# Minibinder mutations against Actinomycetes pyridoxamine 5'-phosphate oxidase

The target was pyridoxamine 5'-phosphate oxidase from Actinomycetes, possibly a single domain of it.

Target sequence: MSRRVLEHLEVADCLQLLGSVSLGRVVYTEKALPAIRPVNHVLDGDAVVIRSHLDGGLATAVGSGRGMVVAYEADDIDPVEQLGWSVVVTGVAHLVADSREVARFEILLRPWVDIAMDCVIRVEPRLVTGYRLVDPGVVSRR

Starting binder: MTKEEQAEMLLRFIYKARFERLKEKFGGDGDDNEEFFKEFKEDNNKQIKEQAKQFKKIILEDN

Predicted complex (target, then binder):
Amino acid sequence: MSRRVLEHLEVADCLQLLGSVSLGRVVYTEKALPAIRPVNHVLDGDAVVIRSHLDGGLATAVGSGRGMVVAYEADDIDPVEQLGWSVVVTGVAHLVADSREVARFEILLRPWVDIAMDCVIRVEPRLVTGYRLVDPGVVSRR
Amino acid sequence: MTKEEQAEMLLRFIYKARFERLKEKFGGDGDDNEEFFKEFKEDNNKQIKEQAKQFKKIILEDN
């Protein structure tokens, strides 16, 4: 019987794994309460880049120009094998204002629904943590 | 609400959301998964506390 082992990941491994998927969830403060949204992302260097509706609480807060504290999580865990990983990024979100960068990210972050009222938000990481679920019977390492 | 309180609230929320999503994927915690989820919950609580403390330090340095 295999026993899953929870292995903490180095920051570089976390970022590599985060870049290997395109779906995650952002948590932010809206009117003093937490709000959570599934979003698609790409990495640009170490930063998480997402698309958001202009009229959402995240877009409004980020548009103030001071940046907003957010948390972001993505994972890839097989429910049958019960192996995989999860990464949490805590950082500061800013609106991407450069029209060339907006156009570039809009191509990379094609939405599920073609909605014209979008903005592009960049999360600069401050803390990056993650876990891998490993089977100790295959390879023993830390 | 202070920045530290915001960070801790966001961390508690995202860690709880992850815990519940993983528990749902595994079909609950009523079989061989019970010890794993107990350990996972304890580790999540430790991480929330440590990260909130680290984030407070980072916010103070950004002033």
């Amino acid at each position: 019987m295999s026993r899953r082992v929870l292995e903490h990941l180095e920051v570089a491994d976390c970022l590599q794994l985060l870049g290997s998927v395109s779906l995650g969830r952002v948590v932010y403060t809206e009117k003093a309460l937490p709000a959570i949204r599934p979003v698609n992302h790409v990495l640009d260097g170490d930063a998480v880049v997402i698309r958001s509706h202009l009229d959402g609480g995240l877009a409004t807060a980020v548009g103030s120009g001071r940046g907003m504290v957010v948390a972001y999580e993505a994972d890839d865990i097989d429910p049958v094998e019960q192996l995989g990983w999860s990464v949490v990024v805590t950082g500061v979100a800013h609106l991407v204002a450069d029209s060339r960068e907006v156009a570039r990210f809009e191509i990379l972050l094609r939405p599920w629904v073609d909605i014209a009222m979008d903005c592009v938000i960049r999360v600069e990481p401050r803390l990056v943590t993650g876990y891998r679920l490993v089977d100790p019977g295959v390879v023993s390492r830390r | 609400m202070t920045k530290e309180e915001q960070a801790e609230m966001l961390l508690r929320f995202i860690y709880k959301a992850r815990f519940e999503r993983l528990k749902e994927k595994f079909g609950g915690d009523g079989d061989d998964n019970e010890e794993f989820f107990k350990e996972f919950k304890e580790d999540n609580n430790k991480q929330i506390k440590e990260q909130a403390k680290q984030f407070k330090k980072i916010i103070l340095e950004d002033n």

All structures and binding effects here were computed, and confirming them would take experiments.

## Helix 1 and the target's strands around Glu73

The first mutant changed binder Arg18 to Met, Arg21 to Val, Phe26 to Gln and Asn44 to Tyr. Arg18 had hydrogen-bonded to target Ser86, Arg21 had formed salt bridges with target Glu73 and Asp75, and Phe26 had rested on target Ile77 and Gln82. Asn44 had no steady partner. The mutant ranked far worse than the start and could not be placed reliably on the target. Removing both arginines beside an acidic patch may have contributed.

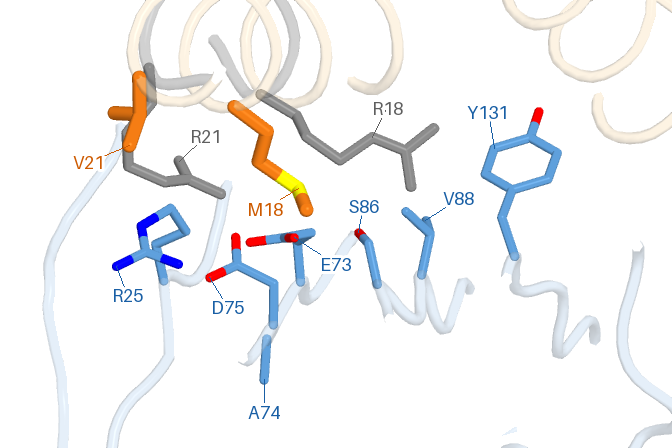
Arg18 to Met and Arg21 to Val, overlaid on the earlier pose near target Glu73, Asp75 and Ser86, with old side chains gray, new ones orange and target residues blue. Only one of the repeated predictions is pictured each time, with dashes for its possible hydrogen bonds; the discussion ignores those that don't recur across predictions.

Again from the start, the next mutant combined Ile14 to Val, Ala17 to Gly, Arg18 to Val and Lys25 to His. On the target, Ile14 had covered Val27 and Ala71 through Glu73, Ala17 had grazed Ile36, Arg18 had met Glu73, Ser86 and Tyr131, and Lys25 had hydrogen-bonded to the Ile77 backbone. Predicted binding was much worse. No dependable pose emerged, perhaps because Val14 filled less space and glycine loosened the helix.

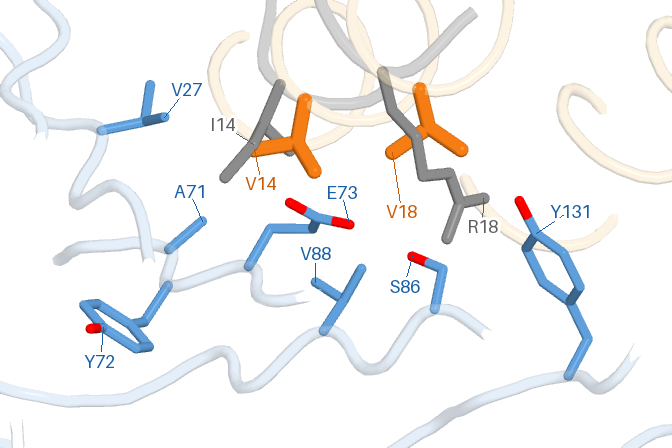
Ile14 to Val and Arg18 to Val near target Val27, Glu73 and Ser86.

## Both helices and the connecting loop

Leu22 to Met, Phe40 to Leu, Ile48 to Thr and Asp62 to Glu came together. Leu22 had touched target Ile77, Phe40 had lain against target Leu6 and Tyr131, and Asp62 had paired with target Arg126, while Ile48 had no lasting contact. This mutant ranked better and became the working design. Met22 kept its contact, Leu40 retained only target Tyr131, and Thr48 stayed free. Glu62 packed against target Arg126 while keeping the salt bridge, a possible benefit of its length, though no single mutation could be credited.

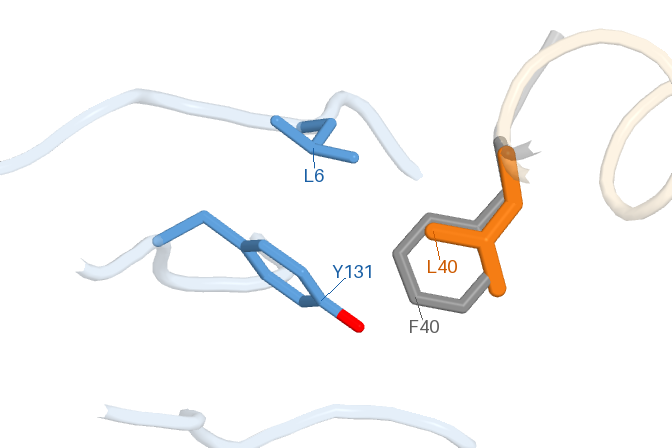
Phe40 to Leu beside target Leu6 and Tyr131.

Phe13 to Ala was paired with Ile14 to Leu. Phe13 had covered target Val27, Pro34 and Ile36, next to the patch held by binder Ile14. The ranking hardly moved, and neither mutation was kept. Ala13 reached only target Pro34, but Leu14 traded target Tyr72 for Val88 and binder Leu10 gained target Pro34, which may have offset the missing ring.

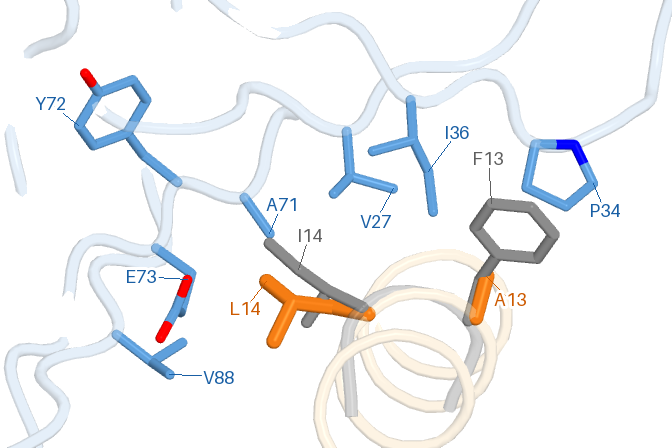
Phe13 to Ala and Ile14 to Leu near target Val27, Pro34 and Val88.

Phe13 to Ala returned with Ala17 to Ser, Asn33 to Asp and Asp43 to His. Asn33, in the loop, had hydrogen-bonded to target Arg4, and Asp43, in helix 2, to target His8. This was expected to be a much weaker binder than the working design. Both bonds disappeared, His43 leaned on target Leu6, and binder Leu40 left target Tyr131. Ser17 only brushed target Ile36. The polar losses probably added to the reduced packing at position 13.

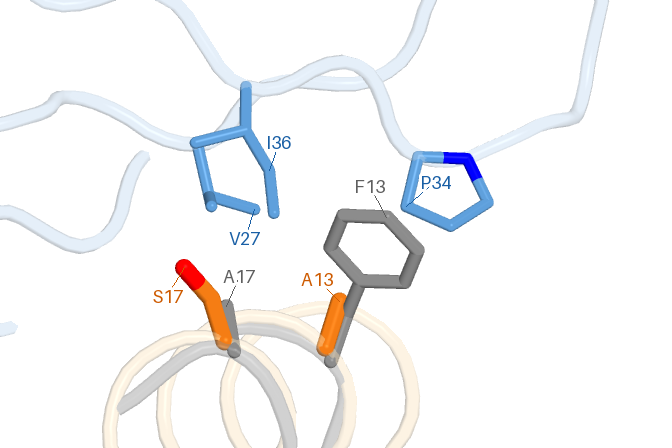
Phe13 to Ala and Ala17 to Ser beside target Val27, Pro34 and Ile36.

Another mutant joined Phe13 to Ala and Asn33 to Asp with Gln51 to Leu and Gln54 to Lys. Both glutamines had touched target Leu127, and Gln51 had hydrogen-bonded to target Thr129. It ranked worse. Asp33 formed a salt bridge with target Arg4, and Leu51 and Lys54 preserved the packing, so the cost may have come from losing the Gln51 bond along with the Phe13 ring.

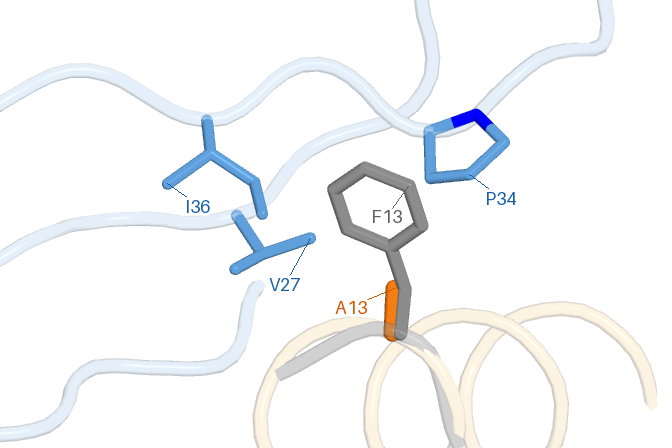
Phe13 to Ala facing target Val27, Pro34 and Ile36.

Arg18 to Val was then combined with Gln54 to Lys. Arg18 had spanned target Glu73, Ser86 and Tyr131, and Gln54 had rested on target Leu127. Predicted to bind better, this mutant became the working design. Val18 touched only target Glu73 and Lys54 stayed on target Leu127, while binder Ile14 gained target Val88 and binder Met22 gained target Leu133. The smaller residue may have let helix 1 settle closer. Arg18 thus appeared dispensable, although both earlier mutants lacking it had fared badly.

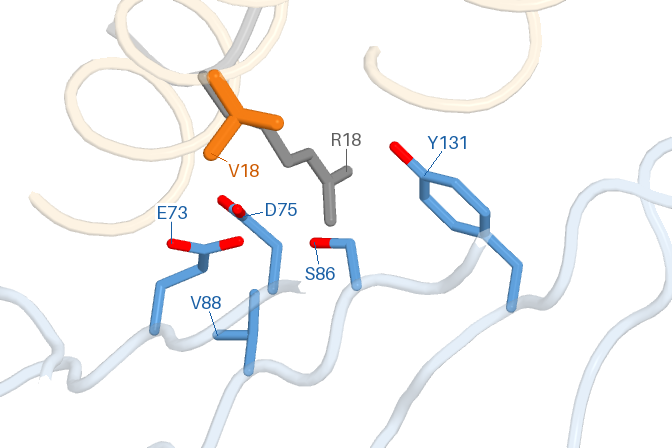
Arg18 to Val near target Glu73, Ser86, Val88 and Tyr131.

## Helix 2 and its neighbours, from target His8 to Arg126

Leu10 to Tyr, Phe36 to Tyr, Phe55 to His and Glu62 to Asp followed. On the target, Leu10 had contacted Val27, Tyr28, Val69 and Val70; Phe36 had met Arg4 and Leu133; Phe55 had covered Val69, Thr90 and Arg126; and Glu62 had paired with Arg126. The mutant ranked far worse, and its placement was uncertain. Adding polar groups to largely nonpolar contacts was a plausible cause.

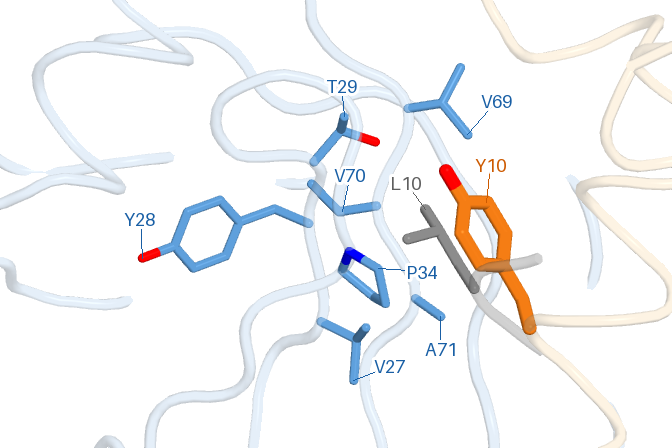
Leu10 to Tyr, overlaid on the earlier pose near target Val27, Tyr28, Val69 and Val70.

The next mutant carried Gln6 to Met, Lys25 to Gly, Glu39 to Ile and Asp43 to Leu. Gln6 had skimmed target Val69, Lys25 had held target Ile77, Glu39 had no regular partner, and Asp43 had engaged target Leu6 and His8. It was predicted to bind much worse, with no clear pose. Neither Gly25 nor Leu43 could supply the former side-chain hydrogen bonds, which may have mattered.

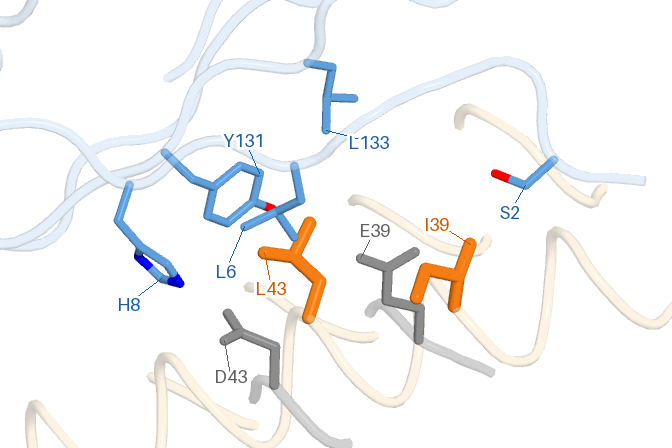
Asp43 to Leu and Glu39 to Ile, overlaid on the earlier pose near target Leu6, His8 and Tyr131.

Asp43 to His and Gln51 to Ile replaced the residues hydrogen-bonded to target His8 and Thr129. A far weaker binder was expected. His43 lay against target Leu6 and Tyr131, and Ile51 against target Thr90 and Leu127, but neither made a hydrogen bond. Helix 1 also shed contacts, and a new salt bridge from binder Glu35 to target Arg3 apparently did not compensate.

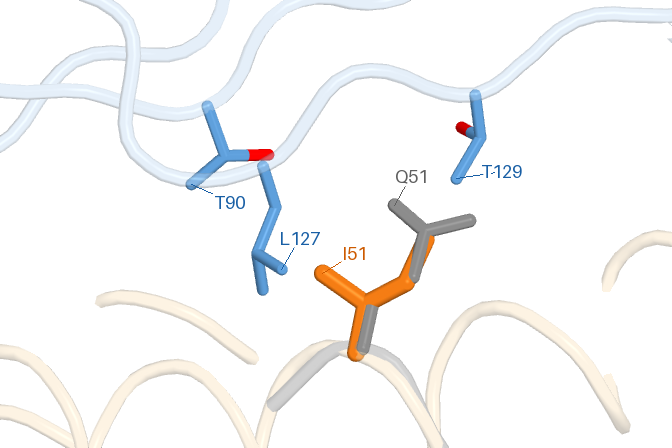
Gln51 to Ile beside target Thr90, Leu127 and Thr129.

## The aromatic contacts and the His8 site

Phe13 to Tyr and Phe55 to Asn altered the rings lying on target Val27, Pro34 and Ile36 and on target Val69, Thr90 and Arg126, respectively. The pair ranked much worse and yielded no trustworthy complex. Small, polar asparagine probably could not replace the broad surface of Phe55, though Tyr13 may also have hurt.

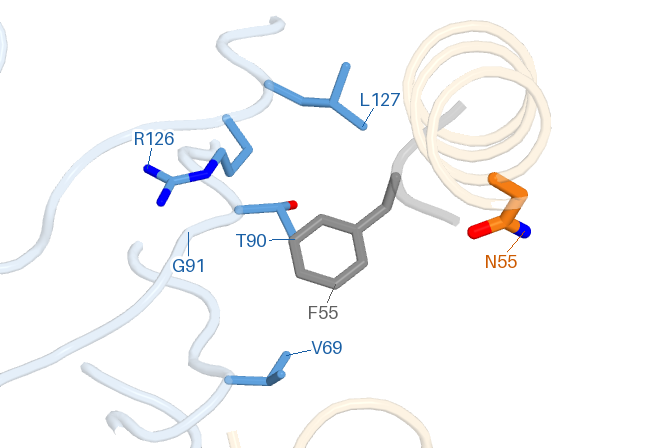
Phe55 to Asn, overlaid on the earlier pose near target Val69, Thr90 and Arg126.

Phe13 to Tyr was also tried with Met22 to Gln, Asp43 to Glu and Ile59 to Val. Met22 had touched target Ile77, Tyr131 and Leu133, Asp43 target Leu6 and His8, and Ile59 target Arg126. Binding was predicted to be far worse. Tyr13 kept the ring's contacts, and Gln22 and Glu43 hydrogen-bonded to target Tyr131 and His8. However, Gln22 lost target Leu133, Glu43 lost target Leu6 and Val59 lost contact altogether, suggesting a cumulative loss of packing.

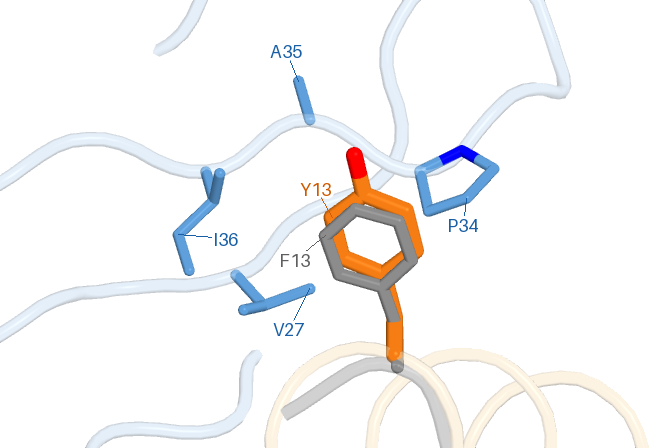
Phe13 to Tyr against target Val27, Pro34 and Ile36.

Asp32 to Ala accompanied Asp43 to His. Asp32 had only grazed the target's N-terminus, whereas Asp43 had bonded to target His8. This mutant ranked far worse. Ala32 had no steady partner, His43 kept only target Leu6, and binder Lys25 and Gln51 lost their hydrogen bonds too. Given how little Asp32 had touched, His43 was the likelier cause.

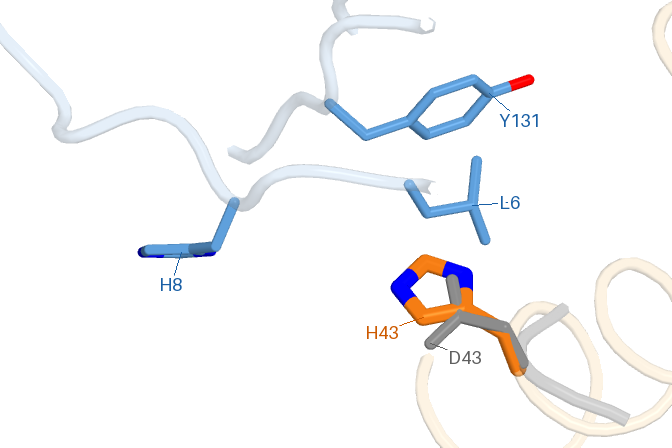
Asp43 to His beside target Leu6, His8 and Tyr131.

Phe13 to Trp, Asp43 to Ser, Gln47 to Asn and Ile58 to Met were made together. Phe13 had occupied the patch around target Pro34, Asp43 and Gln47 had both met target His8, and Ile58 had touched target Arg126 and Leu127. The result was expected to be a much weaker binder. Its pose was unresolved, but the shorter polar residues may have fallen short of target His8, and tryptophan may have been too bulky.

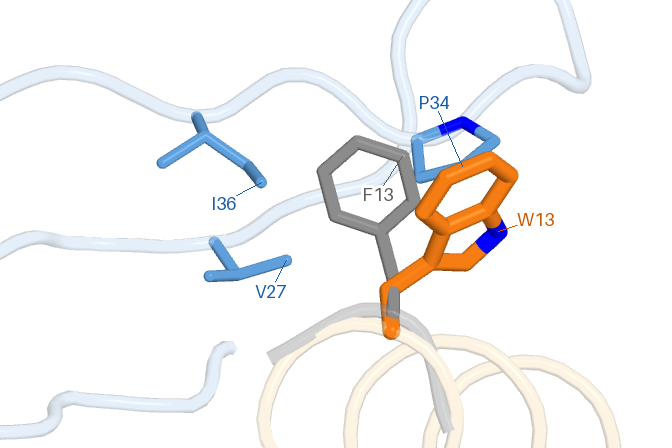
Phe13 to Trp near target Val27, Pro34 and Ile36.

## The target's strands around Val88 and Thr90

Lys3 to Pro was paired with Ile14 to Leu. Lys3 had touched target Val69, and Ile14 target Val27, Ala71, Tyr72, Glu73 and Val88. Predicted binding was about the same, so the working design stood. Pro3 made no steady contact, while binder Gln6 gained a hydrogen bond to target Thr29. Leu14 kept every partner except target Tyr72, suggesting that a similarly sized aliphatic residue fitted.

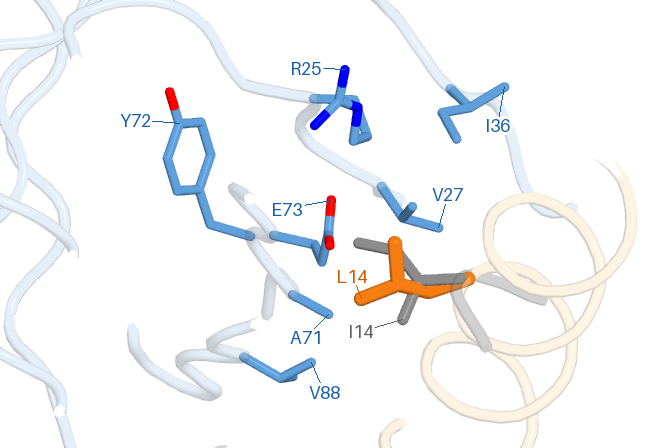
Ile14 to Leu among target Val27, Ala71, Glu73 and Val88.

Ile14 to Tyr changed the same site, alongside Asn33 to Trp at the loop's hydrogen bond to target Arg4. The mutant ranked far worse, and no convincing binding mode was found. Tyrosine may have overfilled a space suited to isoleucine or leucine, though its effect could not be separated from that of Trp33.

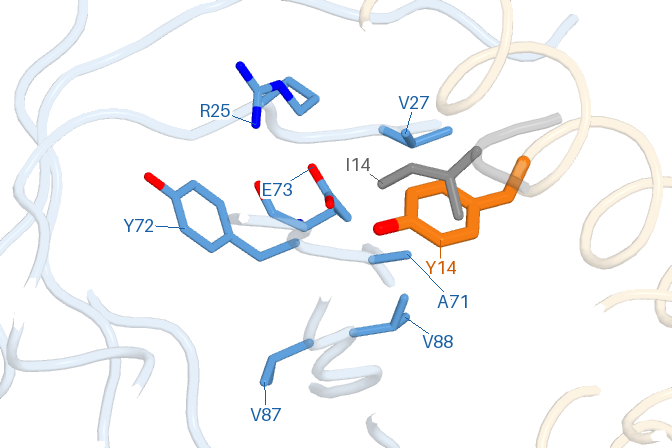
Ile14 to Tyr near target Arg25, Val27, Glu73 and Val88.

Lys46 to Arg was combined with Gln51 to Ile. Lys46 had no stable contact, while Gln51 had touched target Leu127 and bonded to target Thr129. The ranking was essentially unchanged, and the mutations were not adopted. Arg46 stayed free, and Ile51 packed against target Thr90, Leu127 and Thr129, perhaps making up for the bond. This pointed to His43 as the main liability in the earlier mutant containing Ile51.

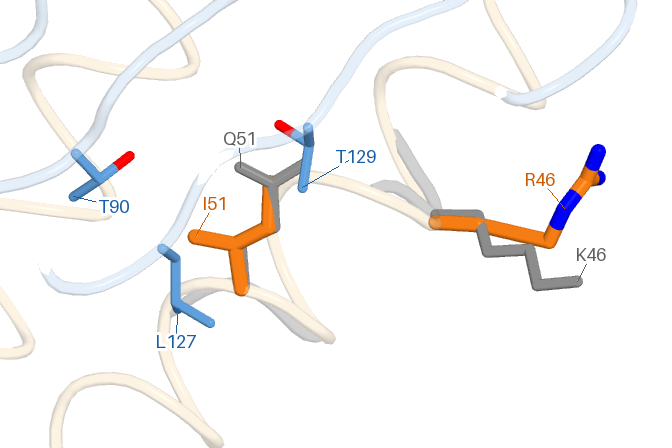
Gln51 to Ile and Lys46 to Arg with target Thr90, Leu127 and Thr129.

## The whole interface

The best design carried Arg18 to Val, Leu22 to Met, Phe40 to Leu, Ile48 to Thr, Gln54 to Lys and Asp62 to Glu. It ranked far better than the start, and its interface was predicted with confidence.

Final binder: MTKEEQAEMLLRFIYKAVFERMKEKFGGDGDDNEEFFKELKEDNNKQTKEQAKKFKKIILEEN

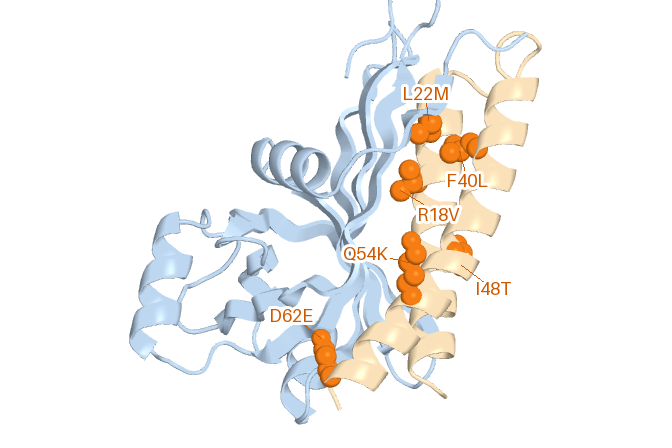
The final complex, with the target pale blue, the binder pale orange and side chains that differ from the start as orange spheres.

The predictions favored a nonpolar binder face against the target's strands: Leu10, Phe13, isoleucine or leucine at 14, and Phe55. Around it they favored Asp43 at target Leu6 and His8, with Arg21, Lys25 and Asn33 retained opposite target Asp75, Ile77 and Arg4. Position 51 accepted glutamine or isoleucine. The gains came in combinations that included compact Val18, flexible Met22 near target Leu133, and Glu62 against target Arg126.

The clearest change to avoid was replacing Asp43, since every mutant that did so ranked far worse, although none changed it alone. With the same caveat, the predictions disfavored tyrosine at 10 or 14, tyrosine or tryptophan at 13, polar residues at 55, and glycine within helix 1.